The target is a DUF1731 domain-containing protein from Nitrospina sp.

Target sequence: MGLRDLSDLLLYSQKVSAEKICKNGFEFKYPKLEEAFKEVCEHSYHEIKIEQWVPQSINKTFAFFKEAKNLEKLTPDFLKFKILSQSTPEIQNGTKFTYRLSLHGIPVTWKSKISDWKPVSKFSDIQIKGPYSHWYHTHKFEEKNGGTLIKDHVVYKVPFGLLGDLIVGKWIKKDLETIFSYRTKTIDTLMNN

Starting binder: LEELLRELRKKTPMQIFRIAVVVQQEVDDGKEEGLEGTEEVNELEELVRFILVVAAQEAARLQ

Predicted starting complex, target first:
């Protein structure tokens, strides 16, 4: 089987899938076709939601996450995570980062942008180019019980759509659980002084 | 082609998938440089599809 034959087979499979969705929508009403398409797209997105309380003021907690070097401490050693560049000397709305990391031995470059920058309550980290087709990580900070409640919300999409989900979706989810478990433990260690 | 297939099959499905993502980044870089539609970018797109098929085959073989 040649490369072109394999490529054609993959494209044909995706085309049939799209036609099947359109036909199901046509059996009811035109407005429902748009809703059916949104539902399929929403089901291919994944979410991670984590809450963690730390006995630190919101100002100190936000200051920790504002420093890029501290973010390096929050990643497991096996990722070999390193910040290659930061587009502004202090983080602000629109600050861009370039990272290098190793995903299962494969070196990957990841470029991201800071958005929704609202000190000391919120910011987001959005992938510009990297190992996901979508990555949007929102950090929220709320005063609670004399400390700070840290909320992490990640919305991500595996590359190559439903095919990517079928091939590696479960493994990616497990990898992220490991990474965020390490992050949670490390934050506890560093901020429960 | 057979040599590439043999080398890819030595890797795990996740590793093969990550290679496809890296090659896709080369496709995206070429498009940002205005090279969309050139033979180079088209060949990279075909390579991505080939690698993905191999990843799917290896994932199915293991499960």
């Amino acid at each position: 089987m040649g490369l072109r034959d394999l490529s054609d087979l993959l494209l044909y499979s995706q085309k049939v899938s799209a036609e099947k969705i359109c036909k199901n929508g046509f059996e009811f009403k035109y407005p429902k076709l748009e809703e059916a398409f949104k539902e399929v797209c929403e089901h291919s997105y994944h979410e991670i939601k984590i809450e963690q309380w730390v006995p630190q003021s919101i100002n100190k907690t936000f200051a920790f996450f504002k420093e890029a070097k501290n973010l390096e401490k929050l990643t497991p050693d096996f990722l070999k995570f390193k910040i290659l560049s930061q587009s502004t000397p202090e983080i602000q709305n629109g600050t861009k980062f370039t990272y290098r990391l190793s995903l299962h031995g494969i070196p990957v470059t990841w470029k991201s942008k800071i958005s929704d920058w609202k000190p000391v309550s919120k910011f987001s980290d959005i992938q510009i180019k990297g190992p996901y087709s979508h990555w949007y990580h929102t950090h929220k900070f709320e005063e609670k019980n004399g400390g700070t409640l840290i909320k992490d919300h990640v919305v991500y999409k595996v590359p190559f759509g439903l095919l990517g989900d079928l091939i590696v979706g479960k493994w990616i989810k497990k990898d992220l659980e490991t990474i965020f478990s390490y992050r949670t433990k490390t934050i506890d260690t560093l901020m429960n002084n | 082609l057979e040599e590439l297939l043999r080398e890819l099959r030595k890797k795990t499905p996740m590793q093969i998938f990550r290679i496809a993502v890296v090659v896709q980044q080369e496709v995206d870089d070429g498009k940002e440089e205005g090279l969309e539609g050139t033979e180079e970018v088209n060949e990279l797109e075909e390579l991505v599809r080939f690698i993905l098929v191999v990843a799917a085959q290896e994932a199915a073989r293991l499960q």

All structures and outcomes here are computed rather than measured, so real binding may differ.

## Candidate 1

Suppose Q25M is introduced into the binder. What happens to its binding?

Result: It is predicted to improve, making this the current lead. In the binder's second helix, Gln25 hydrogen-bonds to the backbone of target Gly130. Methionine instead makes a backbone hydrogen bond with target Lys129 and lies against both residues. This flexible, nonpolar cover may outweigh binder Arg18's lost hydrogen bond to target Pro131.

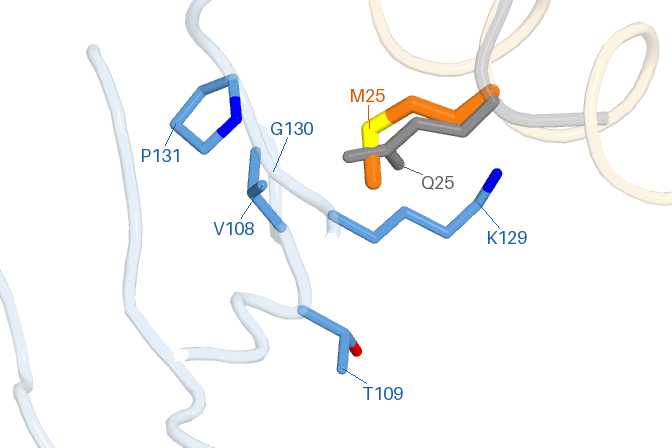
Q25M near target Lys129 and Gly130, with the old side chain gray, the new one orange and target residues blue. Dashes in these pictures mark polar contacts in a single prediction; the text goes by what most predictions agree on, which may be fewer bonds.

## Candidate 2

Do M14L, I19L and Q57N undermine what the current lead does well?

Result: Yes, predicted binding weakens, and the edits are dropped. Leu14 keeps methionine's contacts with target His104 and Val168 but misses Trp171 and Ile172. Leu19 only grazes target Ile106, and Asn57 loses target Leu3. Each edit thins the packing, so any could be responsible.

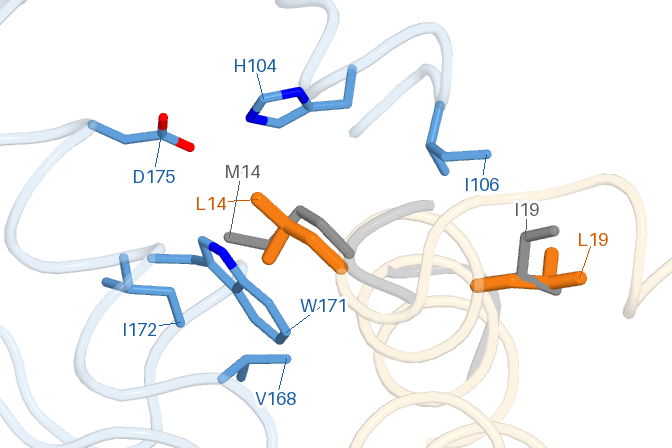
M14L and I19L beside target His104, Ile106, Val168 and Trp171.

## Candidate 3

Does the variant with I19R, A20P and D28I show enhanced affinity?

Result: No, predicted affinity falls sharply, and the lead stands. Ile19 and Ala20 normally meet target Ile106 and Phe160, while Asp28 brushes target Lys129. The variant cannot be placed reliably, so its contacts are unknown. A mid-helix proline and a charge facing a nonpolar residue are both plausible causes.

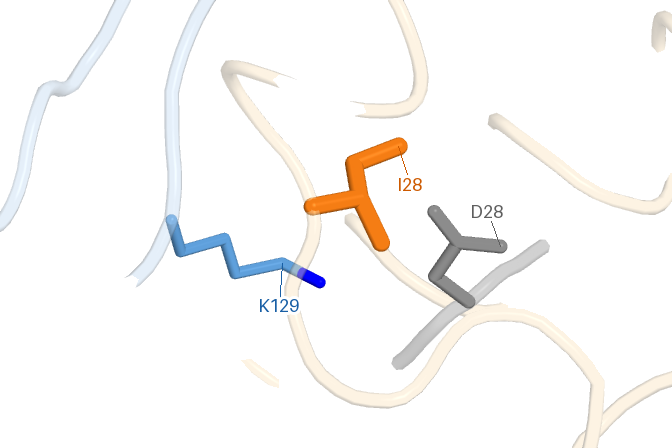
D28I near target Lys129, with the variant overlaid on the earlier pose.

## Candidate 4

Would R18Y with Q57E count as an affinity-maturing change?

Result: Yes, predicted affinity rises greatly, and this becomes the current lead. Tyr18 keeps arginine's contacts with target Leu103 and Ile106 and adds His104. An aromatic ring plausibly suits this largely nonpolar patch better than a charge. Glu57 touches target Leu3, as glutamine does, and binder Arg49 and Val53 gain target Leu11 and Leu10. The two edits' shares cannot be separated.

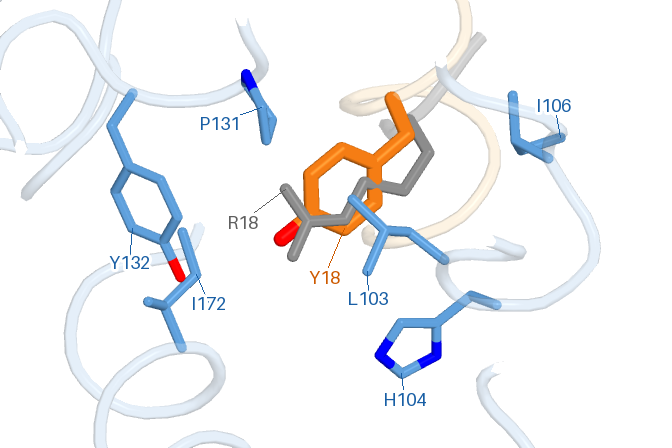
R18Y among target Leu103, His104 and Ile106.

## Candidate 5

Is Y18S an improvement or a regression in binding?

Result: A large predicted regression, so tyrosine stays. Serine touches only target Ile106, giving up Leu103 and His104, and binder Val21 loses target Phe160. This lone edit suggests that position 18 needs bulk to fill its patch.

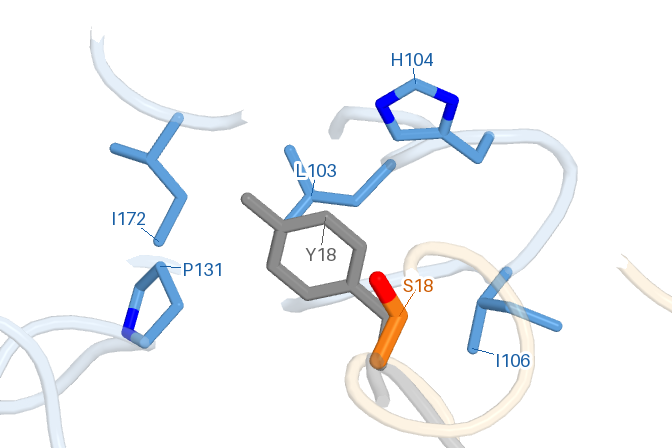
Y18S beside target Leu103, His104 and Ile106.

## Candidate 6

How does A55V compare with the current lead in affinity?

Result: The two are predicted to match closely, and the edit is not kept. In the third helix, valine rests against target Ile167, which alanine only skims. Binder Phe17 trades target Gly164 for Ile172, and binder Ala60 reaches target Leu3, with no evident net benefit.

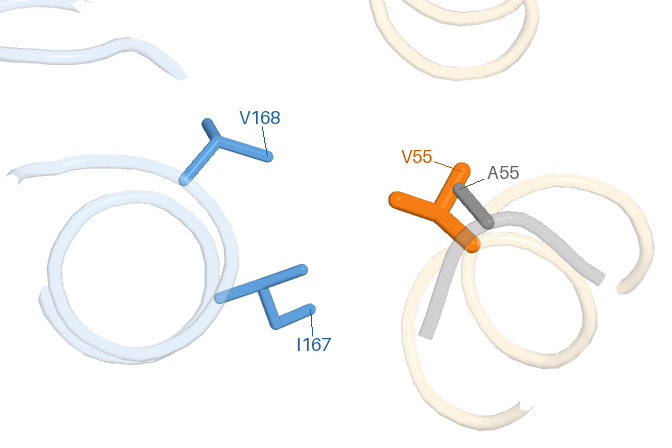
A55V next to target Ile167 and Val168.

## Candidate 7

Suppose the binder takes on L5E, F50K and A59P. How does binding respond?

Result: It is expected to weaken, so none is kept. Position 5, in the first helix, stays clear of the target. Lys50 loses phenylalanine's faint contact with target Leu3, and Pro59 loses alanine's packing against target Trp171. Proline may distort the third helix, though the new charges could also unsettle the fold.

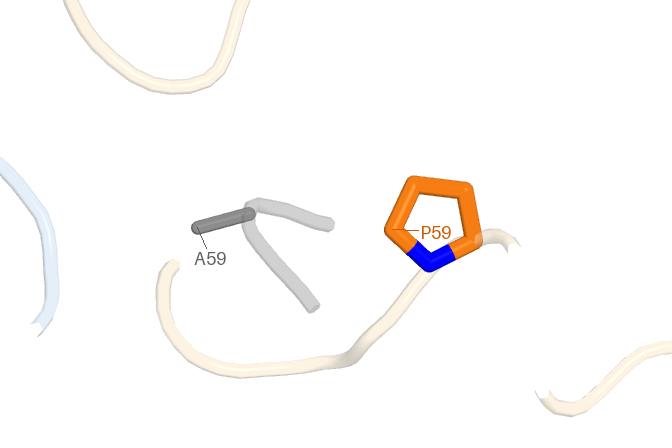
A59P, with the old binder overlaid on the new pose and no target residue close enough to draw.

## Candidate 8

Do F50Y and A59S undermine the current lead's hold on the target?

Result: No, the variant keeps pace in the prediction, and the lead is unchanged. Tyr50 meets target Arg4 instead of brushing Leu3. Ser59 preserves the contact with target Trp171 and adds packing and a hydrogen bond to the backbone of Ile167. The cost of shielding a hydroxyl from water may offset that bond.

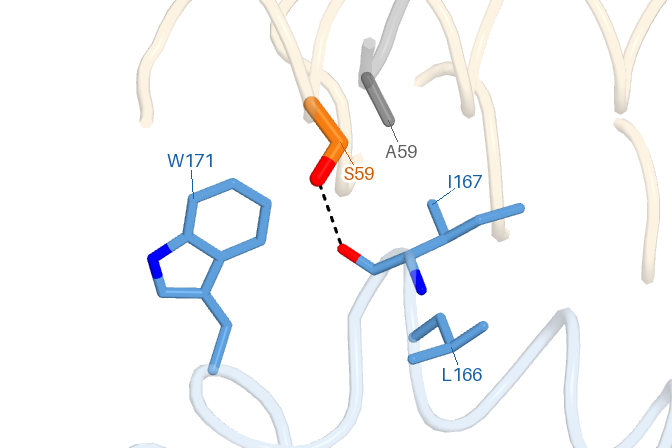
A59S near target Ile167 and Trp171.

## Candidate 9

Does A60M enhance affinity over the current lead?

Result: No, predicted affinity is comparable, and alanine stays. Near the binder's end, Ala60 has no lasting target contact, whereas methionine reaches target Gly2, Leu3 and Leu6. Binder Arg49 loses target Leu11. Extra packing here seems to add little.

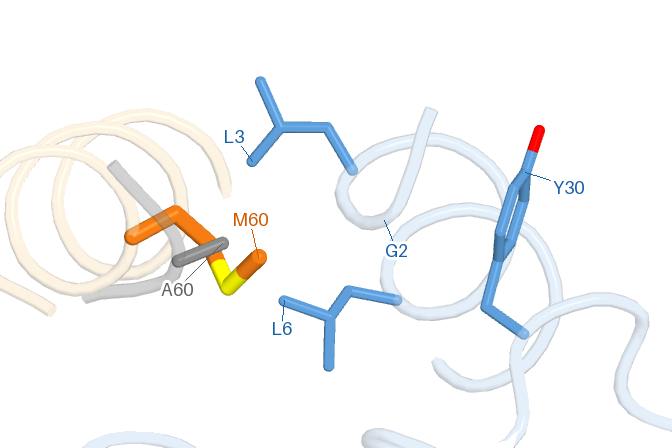
A60M beside target Gly2, Leu3 and Leu6.

## Candidate 10

Would F17M, Y18I and E57Q together mature affinity?

Result: No, they erode predicted affinity and are discarded. Met17 retains target Phe160 and Val168 and gains Ile167, but loses Pro159 and Gly164. Ile18 keeps tyrosine's partners, while Gln57 lets go of target Leu3. Binder Ala56 and Ala59 also lose target Ile167 and Trp171. Removing both aromatic rings may loosen the fit, but no edit is isolated.

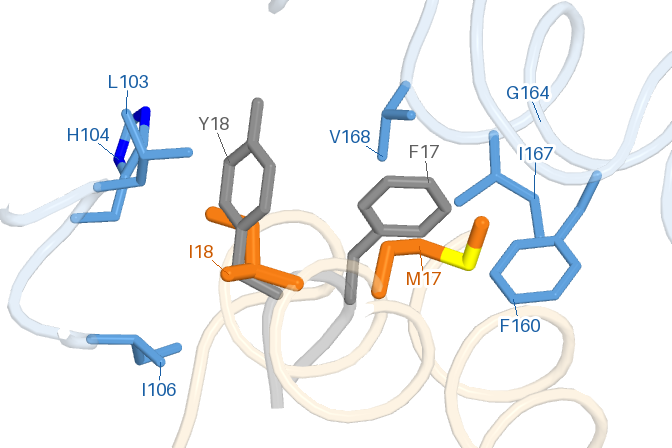
F17M and Y18I among target Leu103, His104, Ile106, Phe160 and Val168.

## Candidate 11

For binding, is Q24V a step forward or back?

Result: A large step back in the prediction, so glutamine stays. Both side chains lie against target Phe160. Binder Arg49 loses target Leu11, but that also happens harmlessly with A60M, so the contacts do not explain the drop. Valine's shorter reach or poorer fit to a helix might.

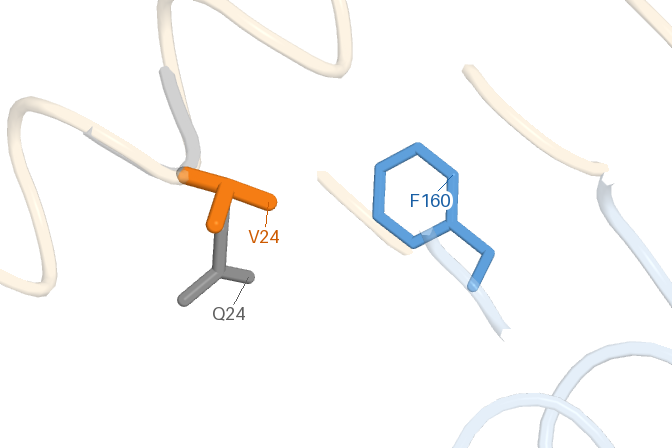
Q24V against target Phe160.

## Candidate 12

How does the variant with Y18V and V21N compare in affinity?

Result: It is predicted to fall far short of the current lead, which stands. Val18 keeps target Leu103 and Ile106 but loses His104. Asn21 hydrogen-bonds to the backbone of target Pro131 and trades Phe160 for Pro159. The binder shifts, losing third-helix contacts with target Leu10, Leu11 and Trp171. Less bulk at 18 and polarity at 21 may both contribute.

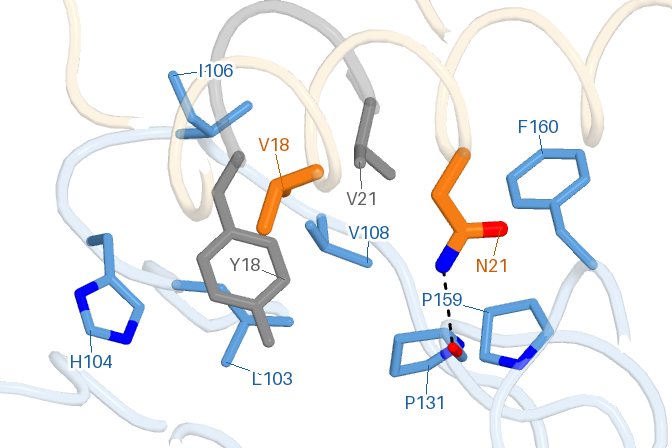
Y18V and V21N near target His104, Ile106, Pro131 and Phe160.

## Candidate 13

Suppose M25E and Q63Y are introduced. What becomes of binding?

Result: It probably weakens, according to the prediction, and both are dropped. Met25 now covers target Val108, Lys129 and Gly130, whereas glutamate only skims Val108, Thr109 and Gly130. At the binder's tip, previously free of contacts, Tyr63 hydrogen-bonds to the backbone of target Leu166. The pose shifts, and the new bond apparently cannot make up for the lost packing.

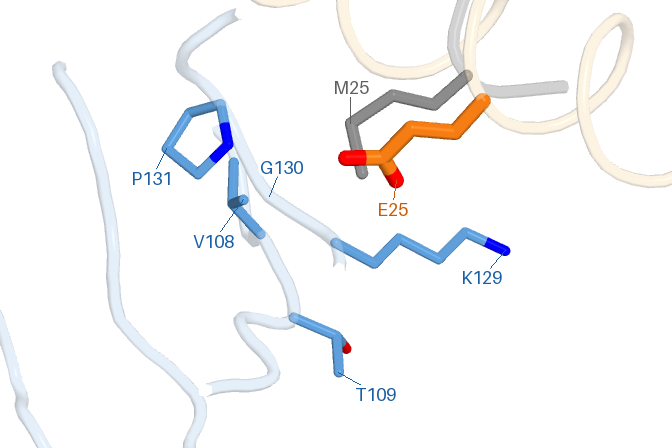
M25E near target Val108, Lys129 and Gly130.

## Candidate 14

Do Q15I and M25Y undermine the current lead's strengths?

Result: Yes, modelled binding declines, and neither is kept. Ile15 still touches target His104 and adds Ile106, but cannot make glutamine's hydrogen bond to the His104 backbone. Tyr25 keeps methionine's partners and adds packing and a hydrogen bond to the backbone of target Thr109. The lost bond or the stiffer ring could be the cost.

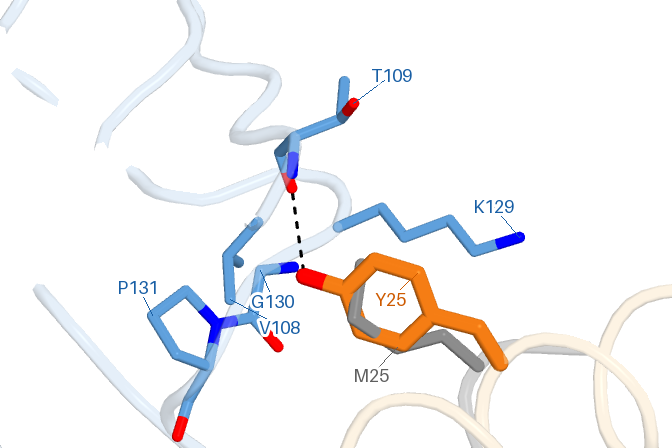
M25Y beside target Val108, Thr109, Lys129 and Gly130.

## Candidate 15

Does D29S bring enhanced affinity?

Result: No, computed affinity is about the same, and aspartate stays. Its salt bridge with target Lys129 becomes a hydrogen bond from serine, suggesting that a neutral polar partner serves about as well.

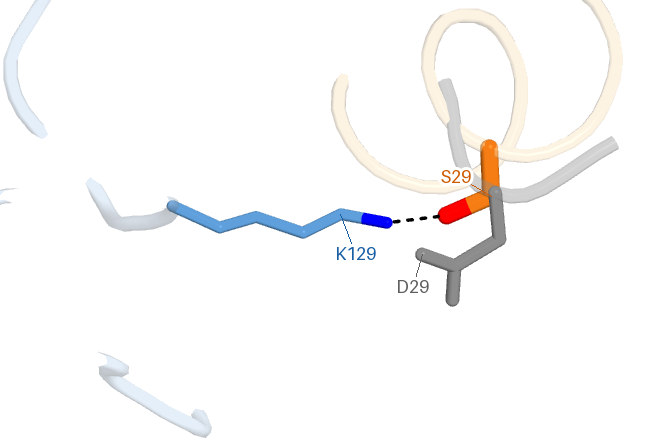
D29S facing target Lys129.

## Candidate 16

Would L1N, G30L and A55V amount to affinity maturation?

Result: Yes, predicted affinity improves, and all three enter the current lead. Positions 1 and 30 make no lasting target contact before or after, and Val55 only brushes target Ile167 and Val168. Binder Phe17 and Ala60 change partners as with A55V alone, which is neutral, so the contacts leave the gain unexplained. Replacing flexible Gly30 might steady the second helix.

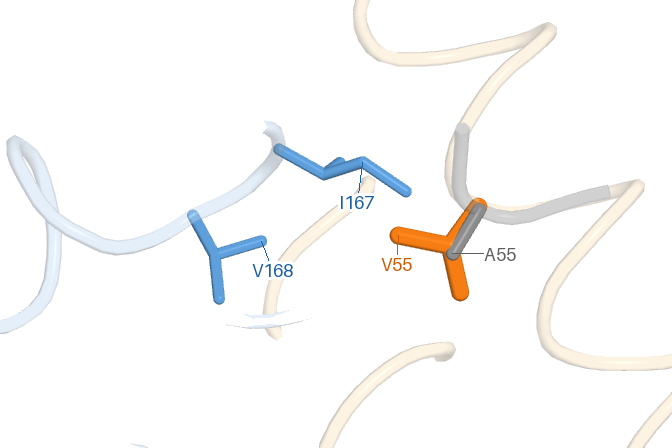
A55V beside target Ile167 and Val168.

## Candidate 17

Is F17I with A56L an improvement or a regression?

Result: A predicted regression, so the lead stands. Ile17 keeps target Phe160 and Val168 but loses Pro159 and Ile172. Leu56 adds target Leu10 and Leu163 to alanine's Leu6 and Ile167, while binder Ala59 loses target Trp171. The missing ring may leave a gap, or leucine may crowd the third helix.

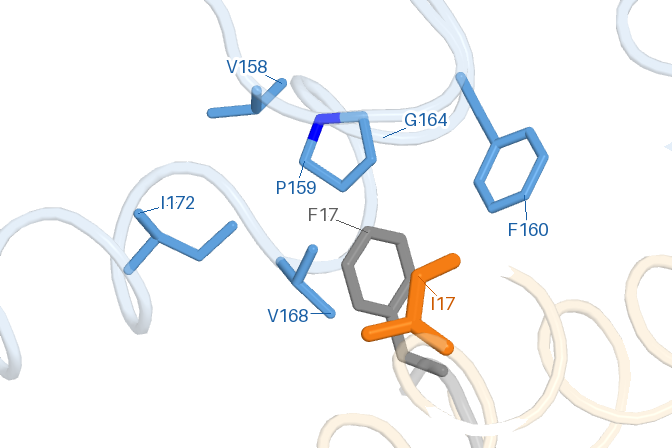
F17I among target Pro159, Phe160, Val168 and Ile172.

## What the predictions favor

Candidate 16 is the overall best and is predicted to bind far better than the start, with a confidently modelled interface. It carries L1N, R18Y, Q25M, G30L, A55V and Q57E.

Final binder: NEELLRELRKKTPMQIFYIAVVVQMEVDDLKEEGLEGTEEVNELEELVRFILVVVAEEAARLQ

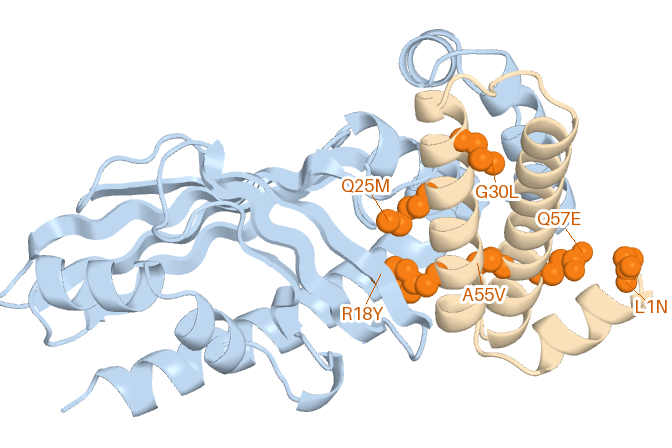
The final complex, with the target pale blue, the binder pale orange and side chains changed from the start as orange spheres.

The predictions favor a largely nonpolar face on the binder's second helix. The clearest preferences, from single edits, are bulky tyrosine over serine at 18 against target Leu103, His104 and Ile106, methionine over glutamine at 25 by target Lys129 and Gly130, and glutamine over valine at 24 against target Phe160.

Combined edits suggest, less firmly, keeping Met14 and Phe17 against the target's Val168 region, Gln15 by His104, Ile19 on Ile106, and nonpolar Val21 between Pro131 and Phe160. Position 29 accepts an acidic or neutral polar partner for target Lys129. On the third helix, small residues at 56 and 59 suffice against target Ile167 and Trp171, and enlarging 55 or 60 alone brings no predicted gain.

Variants with helix prolines, smaller side chains at 17 or 18, or charges at 19 or 25 all fare worse in the predictions, though mostly alongside other edits. These changes are best avoided, as is assuming that an extra contact means tighter binding.